Tuning an antibody against an actinomycete helix-turn-helix domain

The target is a helix-turn-helix domain-containing protein from Actinomycetes, possibly one domain of a longer chain.

Target sequence: MAYRHRPKYDDSVTDRLIGARAQYDREVAEHEERVAKTRRDWSAELASAIESGMSYEEIVQLVNVSHSSVARAMREFRKNAPTN

The binder is an antibody Fv, with its heavy and light chains each numbered sequentially.

Starting design: VH: DVQLQESGPSLVKPSQTLSLTCSVTGDYIRRSAWSWIRKFPGNRLEYMGYVNYDGSTYYNPSLKSRISITRDTSKNQYYLDLNSVTTEDTATYYCANILLDYWGQGTLVTVSA VL: DIVLTQSPATLSVTPGNSVSLSCRASQSVYEFLHWYQQKSHESPRLLIKFADELESGIPSRFSGSGSGTDFTLSINSVETEDFGMYFCQQRWTYPLTFGGGTKLEIK

Backbone model:
């Protein structure tokens, strides 16, 4: 009988699975963008502090972050610095 | 493109004040901090200090109260004054931005009787 | 003040050979060590930032390594335009300090 030869799985199951993954991907992407913006903002403030004459030692002590975290943020800022 | 150019006398007598000007083009000096560095005979480099966007300064303790760095934002220039010079102050003087990625050409100042 | 000791003071090399220049800090400067080149009658030119990051426009034959107190600048296949002075410079703390330099000259 033709109506009994159907896909191995119900369409509602497969549609819910596809939808769940799409929502997961969207929410992860939105979270990643928020983190990226926060990193850019932090890196810009670091650059401003250095350009205002603070040493890296003073920054590390002031905000209680690791020297490697500061170095990474400055490298990221320079890669993403706007032209002109 | 940021460009820096030192100017001033090439000969100064002992006990006098060494005065140099840095003219900046391609950026406004009011936006950042700006440095003076010198290179002695024998290739030793010394960071002298900076003047900041708000006119505040940092001076290398090795220069104590002999150094003054000032600016004129209307001329987009900043200045070095080094008081009570001796022959030990003979060096090539450079202006540079705070990041030290843009330098002037340098000017040799000789301190001699 | 953080003292940066560069060695050797002079390094003679035939173009095409590779060299390494040493910079040793009197205390840790972490990654905040930069390298400069200065040719005769020129101002210093930034080569390497943060110990190992090549500045834009610098040839890939230059590289840097190290952290803490021991740093190395390497030049693969030295070219005639590479002869001159090389300085390391720390930005960990004020006063900013420079090494005494290594002169790279033709053998």
């Amino acid at each position: 009988m033709a109506y009994r030869h159907r896909p191995k799985y119900d369409d509602s199951v497969t549609d819910r699975l596809i939808g769940a993954r799409a929502q997961y991907d969207r929410e992860v992407a939105e979270h990643e963008e928020r983190v990226a913006k926060t990193r850019r903002d932090w890196s810009a403030e670091l650059a401003s502090a250095i350009e205002s004459g603070m040493s890296y030692e003073e920054i590390v002590q002031l905000v209680n972050v690791s020297h490697s975290s500061v170095a990474r943020a400055m490298r990221e800022f320079r890669k993403n610095a706007p032209t002109n | 493109d940021v460009q820096l150019q030192e100017s001033g006398p090439s000969l100064v007598k002992p006990s006098q004040t060494l005065s140099l000007t840095c003219s900046v083009t391609g950026d406004y000096i009011r936006r950042s901090a700006w440095s003076w560095i010198r290179k002695f005979p024998g290739n030793r480099l010394e960071y002298m200090g900076y003047v900041n966007y708000d006119g505040s300064t940092y001076y290398n303790p090795s220069l104590k109260s002999r150094i003054s760095i000032t600016r004129d934002t209307s001329k987009n220039q900043y200045y070095l004054d080094l008081n009570s010079v001796t022959t030990e102050d003979t060096a090539t003087y450079y202006c540079a931005n705070i990041l030290l990625d843009y330098w002037g050409q340098g000017t040799l100042v000789t301190v001699s009787a | 003040d953080i003292v940066l000791t560069q060695s050797p003071a002079t390094l003679s090399v035939t173009p095409g050979n590779s060299v390494s220049l040493s910079c040793r800090a009197s205390q840790s400067v972490y990654e905040f060590l930069h390298w400069y080149q200065q040719k005769s009658h020129e101002s210093p030119r930034l080569l390497i930032k943060f110990a190992d990051e090549l500045e834009s426009g610098i040839p890939s034959r230059f590289s840097g390594s190290g952290s803490g107190t021991d740093f190395t600048l390497s030049i693969n296949s030295v070219e005639t335009e590479d002869f001159g002075m090389y300085f390391c410079q720390q930005r960990w703390t004020y006063p900013l300090t420079f090494g005494g330099g290594t002169k790279l000259e033709i053998k």

The site runs from a helix end at target Glu51 and Ser52, through a loop containing Gly53, to helices bearing Tyr56, Glu57, His67, Arg75 and Arg78. All structures and outcomes here come from computation, not experiment. Each variant is compared with the template, the best design so far.

Does light Glu53→Phe, in CDR-L2, favour or disfavour binding?

Result: It is predicted to do neither, so the template stays. The glutamate forms a salt bridge with target Arg75, whereas the ring lies against that arginine. Light Lys49 and Tyr94 also stop resting on target Arg78 and Gly53, respectively. The new packing may roughly repay these losses.

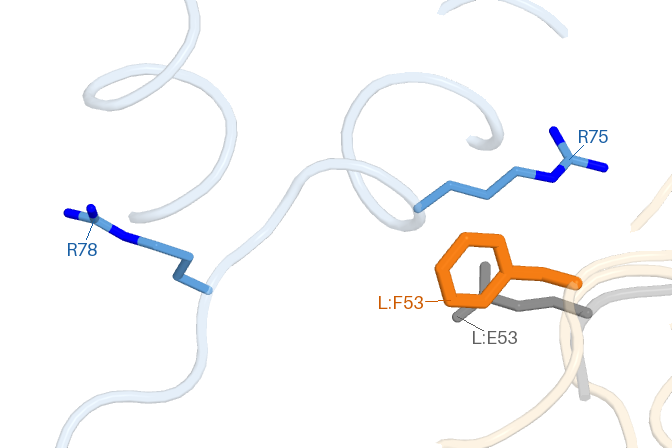
Light Glu53→Phe beside target Arg75 and Arg78, with the old side chain gray, the new one orange and target residues blue. These views use one predicted model apiece and draw its polar contacts as dashes; the description keeps to bonds found in a majority of the models.

What is the call on heavy Tyr53→Val with light Phe32→Gly: keep, cut, or indifferent?

Result: Cut; predicted binding is far worse. In the template, heavy Tyr53 leans on target Ser52, while light Phe32 nestles among target Tyr56, His67, Val70 and Ala71. The variant cannot be placed reliably. Glycine would leave that patch uncovered, a plausible cause, though the swaps are not separated.

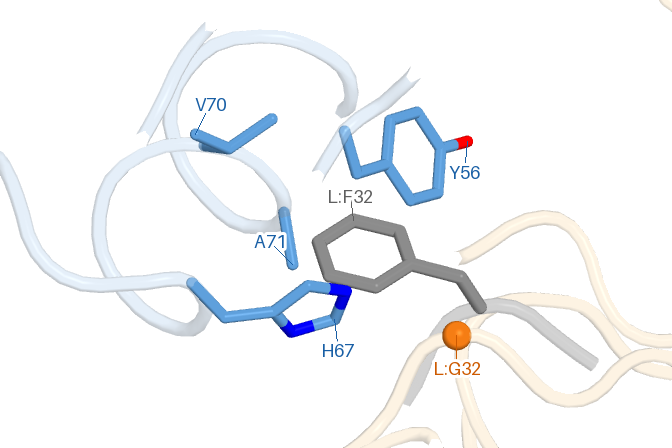
Light Phe32→Gly near target Tyr56, His67, Val70 and Ala71.

With heavy Ile98→Val, heavy Leu99→Phe and light Tyr30→Ser, would the complex be more or less stable?

Result: Less stable in the prediction, and the swaps are dropped. In CDR-H3, Ile98 sits against target Glu51 and Gly53, and Leu99 grazes target Ile50 and Glu51. Light Tyr30 meets target His67. No dependable pose emerges, so shrinking two contacting side chains and enlarging a marginal one all remain suspects.

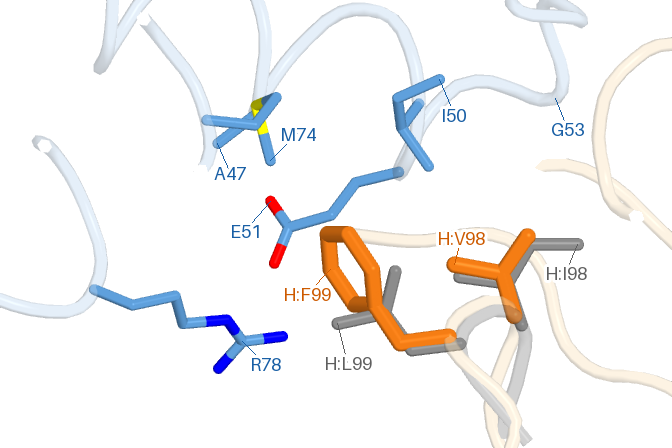
Heavy Ile98→Val and Leu99→Phe near target Ile50, Glu51 and Gly53.

How is the favourability of binding affected by heavy Ala33→Tyr with heavy Leu99→Gln?

Result: It is computed to go down, and the template stands. Heavy Ala33, in CDR-H1, hydrogen-bonds to target Glu51 backbone to backbone, and heavy Leu99 only brushes the target. The new arrangement is uncertain. A tyrosine may crowd such a close approach, although the glutamine could also contribute.

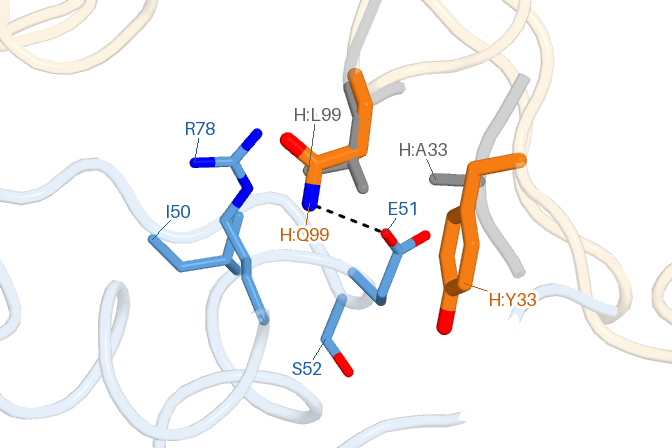
Heavy Ala33→Tyr and Leu99→Gln near target Ile50, Glu51 and Ser52.

Does heavy Ile98→Lys favour or disfavour binding?

Result: It strongly disfavours predicted binding and is discarded. Lysine might seem a natural partner for target Glu51, yet the variant finds no trustworthy pose. The isoleucine's fit against target Glu51 and Gly53 probably calls for a nonpolar side chain, and burying a charge there would be costly.

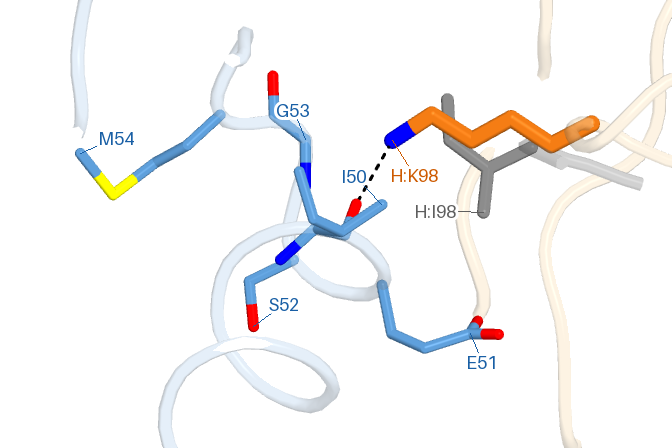
Heavy Ile98→Lys near target Glu51, Ser52 and Gly53.

Is light Arg91→Ala, in CDR-L3, one to keep, cut, or regard with indifference?

Result: Cut; modelled binding worsens. The arginine rests against target Tyr56, and the alanine variant has no reliable placement. Shortening the side chain may weaken that contact in this template, but the contacts cannot settle the cause.

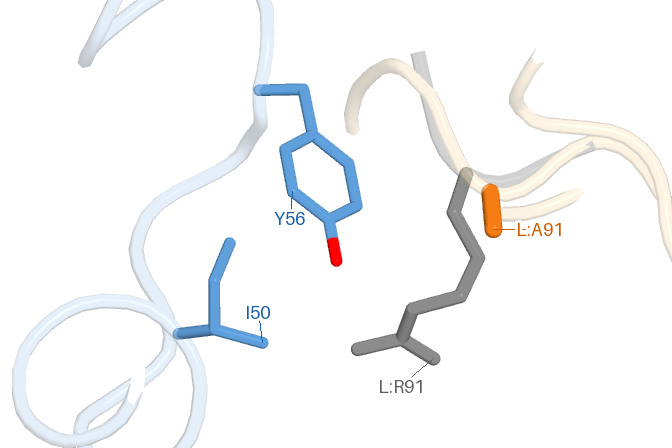
Light Arg91→Ala, laid onto the earlier design's pose, near target Ile50 and Tyr56.

If light Phe32→Lys and Phe50→Ile went in, would the complex be more or less stable?

Result: Much less stable, by prediction, so both are left out. Light Phe32 covers the patch around target Val70. Light Phe50 lies against target Tyr56, Met74 and Arg75, with a backbone hydrogen bond to Arg75. The variant's pose is unresolved. Broad rings probably suit this largely nonpolar surface, though neither swap is tested alone.

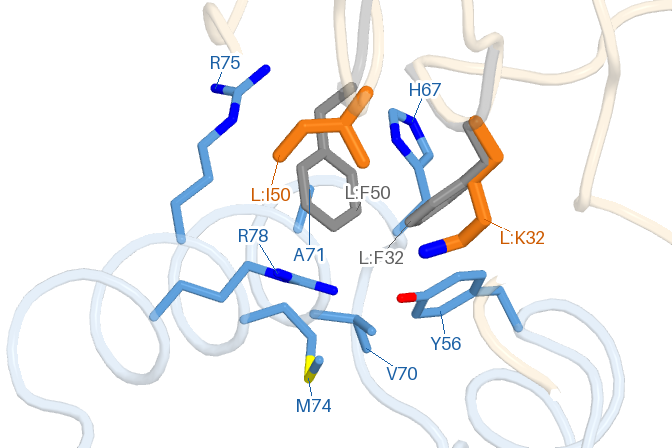
Light Phe32→Lys and Phe50→Ile, laid onto the earlier design's pose, near target Tyr56, Val70, Met74 and Arg75.

What happens to the favourability of binding with heavy Asn52→Tyr, heavy Tyr53→Gln and light Arg91→Met?

Result: It is predicted to stay about level, and nothing is adopted. Heavy Tyr52 touches target Ser52 but lacks the asparagine's hydrogen bond to its backbone, and heavy Gln53 makes no lasting contact. Light Met91 still meets target Tyr56. Salt bridges appear from heavy Arg30 to target Glu51 and from heavy Asp101 to target Arg78, while heavy Ile98 and light Tyr94 let go of target Gly53. Gains and losses may cancel.

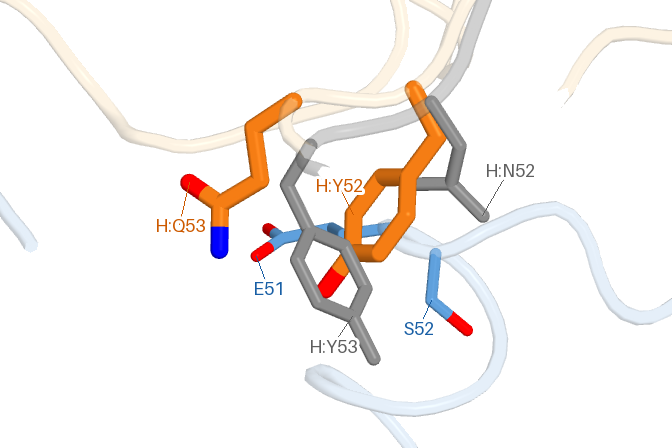
Heavy Asn52→Tyr and Tyr53→Gln beside target Glu51 and Ser52.

Does heavy Tyr53→Gln on its own favour or disfavour binding?

Result: It favours predicted binding, and this variant becomes the template. Where the tyrosine only leans on target Ser52, the glutamine adds a hydrogen bond. A flexible amide seems well suited to this small polar residue. The bond is absent in the previous variant, so it apparently depends on the surrounding residues.

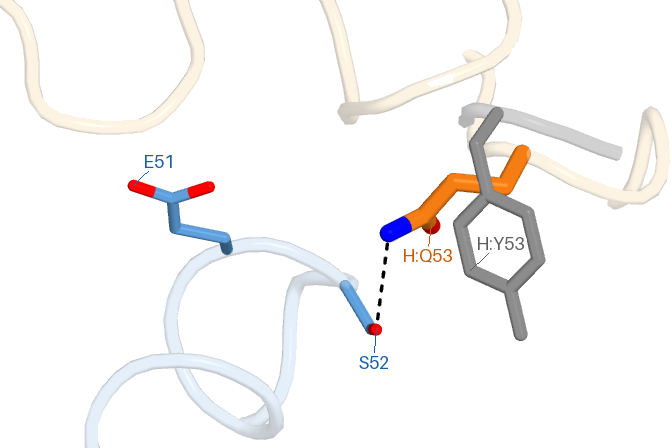
Heavy Tyr53→Gln beside target Glu51 and Ser52.

What is the call on heavy Ala33→Arg, light Tyr30→Phe and light Tyr94→Phe: keep, cut, or indifferent?

Result: Cut; computed binding is far worse, with no convincing pose. In the template, heavy Ala33 bonds to the backbone of target Glu51 and touches target Ser52. Light Tyr30 meets target His67, and light Tyr94 hydrogen-bonds to the backbone of target Gly53. Both tyrosines lose their hydroxyls, but crowding at heavy position 33 would also fit the earlier tyrosine swap there.

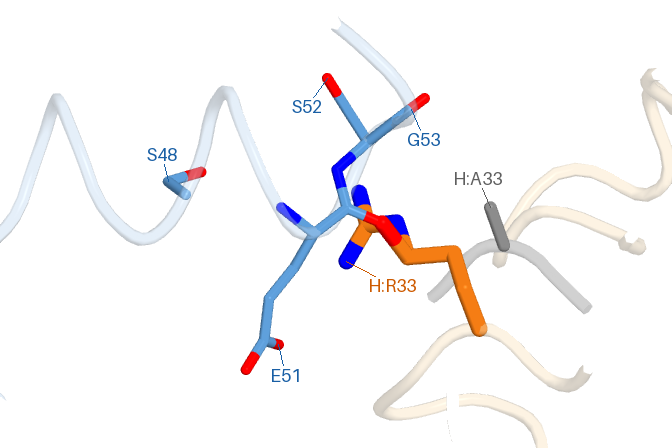
Heavy Ala33→Arg near target Glu51, Ser52 and Gly53.

Would light Glu31→Phe, in CDR-L1, leave the complex more or less stable?

Result: Less stable in the model, so the glutamate stays. It hydrogen-bonds to target His67 and touches target Ala71, whereas the phenylalanine rests on target Ser68 instead. The ring cannot replace the hydrogen bond, which likely explains the decline.

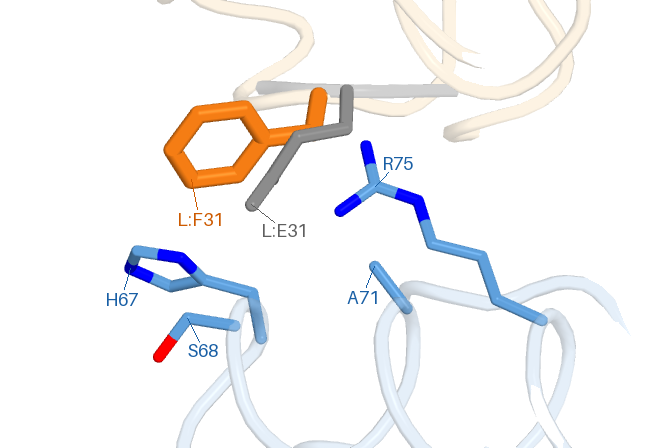
Light Glu31→Phe near target His67, Ser68 and Ala71.

How does the favourability of binding respond to heavy Ser32→Thr, heavy Leu99→Thr and light Glu53→Phe?

Result: It is predicted to go up, and all three enter the template. Heavy Thr32 settles against target Glu51, which the serine only skims, and heavy Arg31 gains a salt bridge to that glutamate. Heavy Thr99 remains marginal, brushing target Ile50. Light position 53 trades a salt bridge, in this template with target Arg78, for ring contact with target Arg75. That swap was neutral alone earlier, so the heavy swaps may matter more, but the credit cannot be divided.

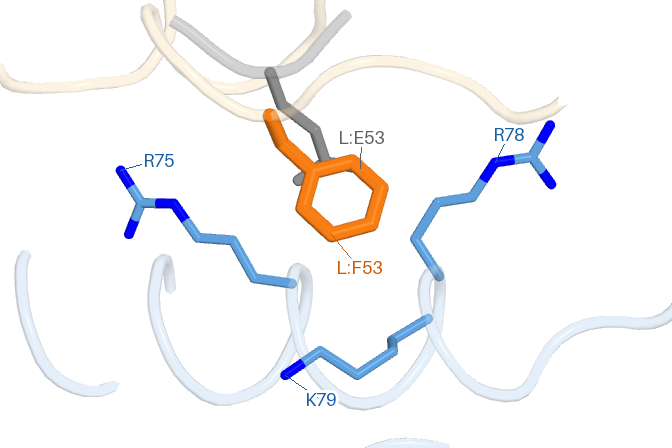
Light Glu53→Phe beside target Arg75, Arg78 and Lys79.

Do heavy Tyr50→Thr and light Glu31→Asn favour or disfavour binding?

Result: They sharply disfavour predicted binding and are set aside. Heavy Tyr50, in CDR-H2, lies against target Gly53 and hydrogen-bonds to its backbone, while threonine holds no stable contact. Light Asn31 loses the bond to target His67 and merely skims target Ala71 and Arg75. Both replacements seem too short to reach the old partners.

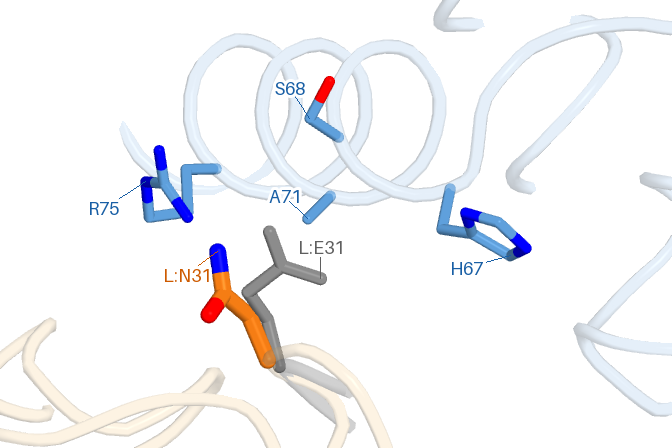
Light Glu31→Asn near target His67, Ala71 and Arg75.

For heavy Thr32→Ile with light Arg91→Ala, is the call keep, cut, or indifferent?

Result: Keep; predicted binding improves, giving a new template. Heavy Ile32 still lies against target Glu51 and light Ala91 against target Tyr56, while light Tyr94 loses its hold on target Gly53. These contacts do not explain the gain. Isoleucine may cover the glutamate's nonpolar stem better, but since the alanine swap hurt an earlier template, its effect may also depend on context.

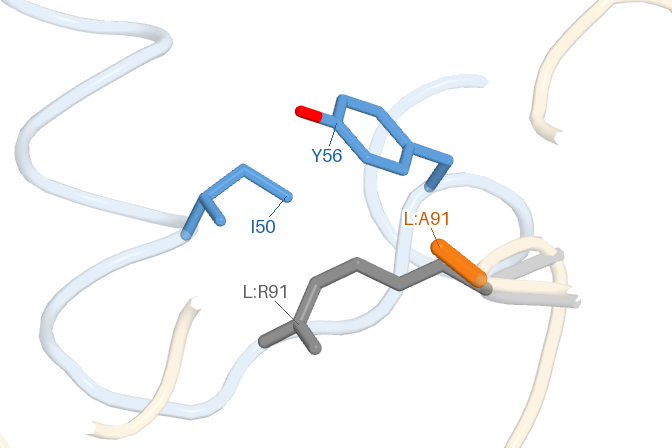
Light Arg91→Ala near target Ile50 and Tyr56.

With light Tyr94→Ser, would the complex be more or less stable?

Result: About equally stable in the prediction, so the tyrosine remains. It now rests only on target Ser55, which the serine just grazes. With the bond to target Gly53 already gone, the ring seems to add little.

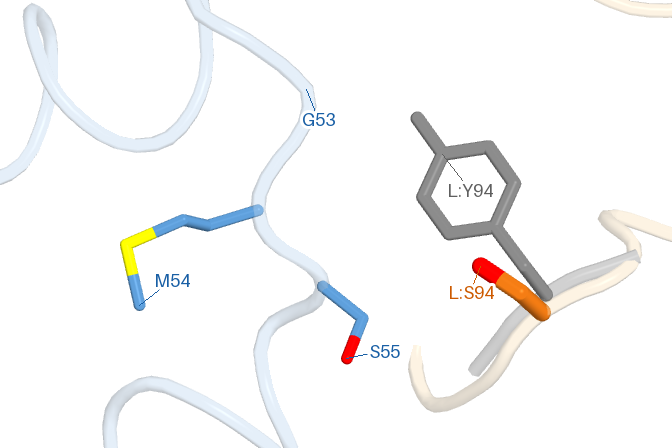
Light Tyr94→Ser near target Gly53, Met54 and Ser55.

The best design overall carries heavy Ser32→Ile, Tyr53→Gln and Leu99→Thr with light Glu53→Phe and Arg91→Ala. Its predicted binding is far better than the start's, and its modelled interface is moderately confident.

Final design: VH: DVQLQESGPSLVKPSQTLSLTCSVTGDYIRRIAWSWIRKFPGNRLEYMGYVNQDGSTYYNPSLKSRISITRDTSKNQYYLDLNSVTTEDTATYYCANITLDYWGQGTLVTVSA VL: DIVLTQSPATLSVTPGNSVSLSCRASQSVYEFLHWYQQKSHESPRLLIKFADFLESGIPSRFSGSGSGTDFTLSINSVETEDFGMYFCQQAWTYPLTFGGGTKLEIK

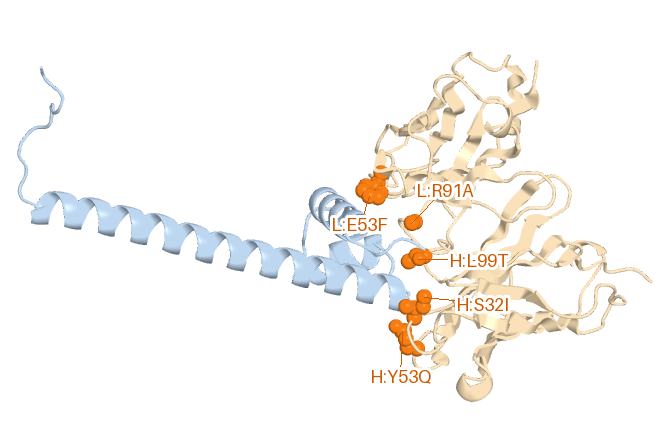
The whole final complex, with the target pale blue, the binder pale orange and side chains that differ from the start as orange spheres.

Around target Glu51, Ser52 and Gly53, the predictions favour a close-fitting heavy chain: branched nonpolar residues at 32 and 98, a small one at 33, a far-reaching tyrosine at 50 and a hydrogen-bonding glutamine at 53. On the light chain, they favour aromatic rings at 32 and 50 over the surface from target Tyr56 to Met74, and glutamate at 31 for target His67. Light Trp92 and Thr93 hold target Glu57, and light Asp52, light Glu55 and heavy Asp101 pair with target Arg75 or Arg78, though none of these is varied. Light 53, and light 94 in the final template, appear tolerant, while light 91 seems to depend on context.

The predictions argue most directly against lysine at heavy 98 and a ring at light 31. On the evidence of combined swaps, they also discourage bulk at heavy 33, shortening heavy Tyr50, and removing the rings at light 32 and 50.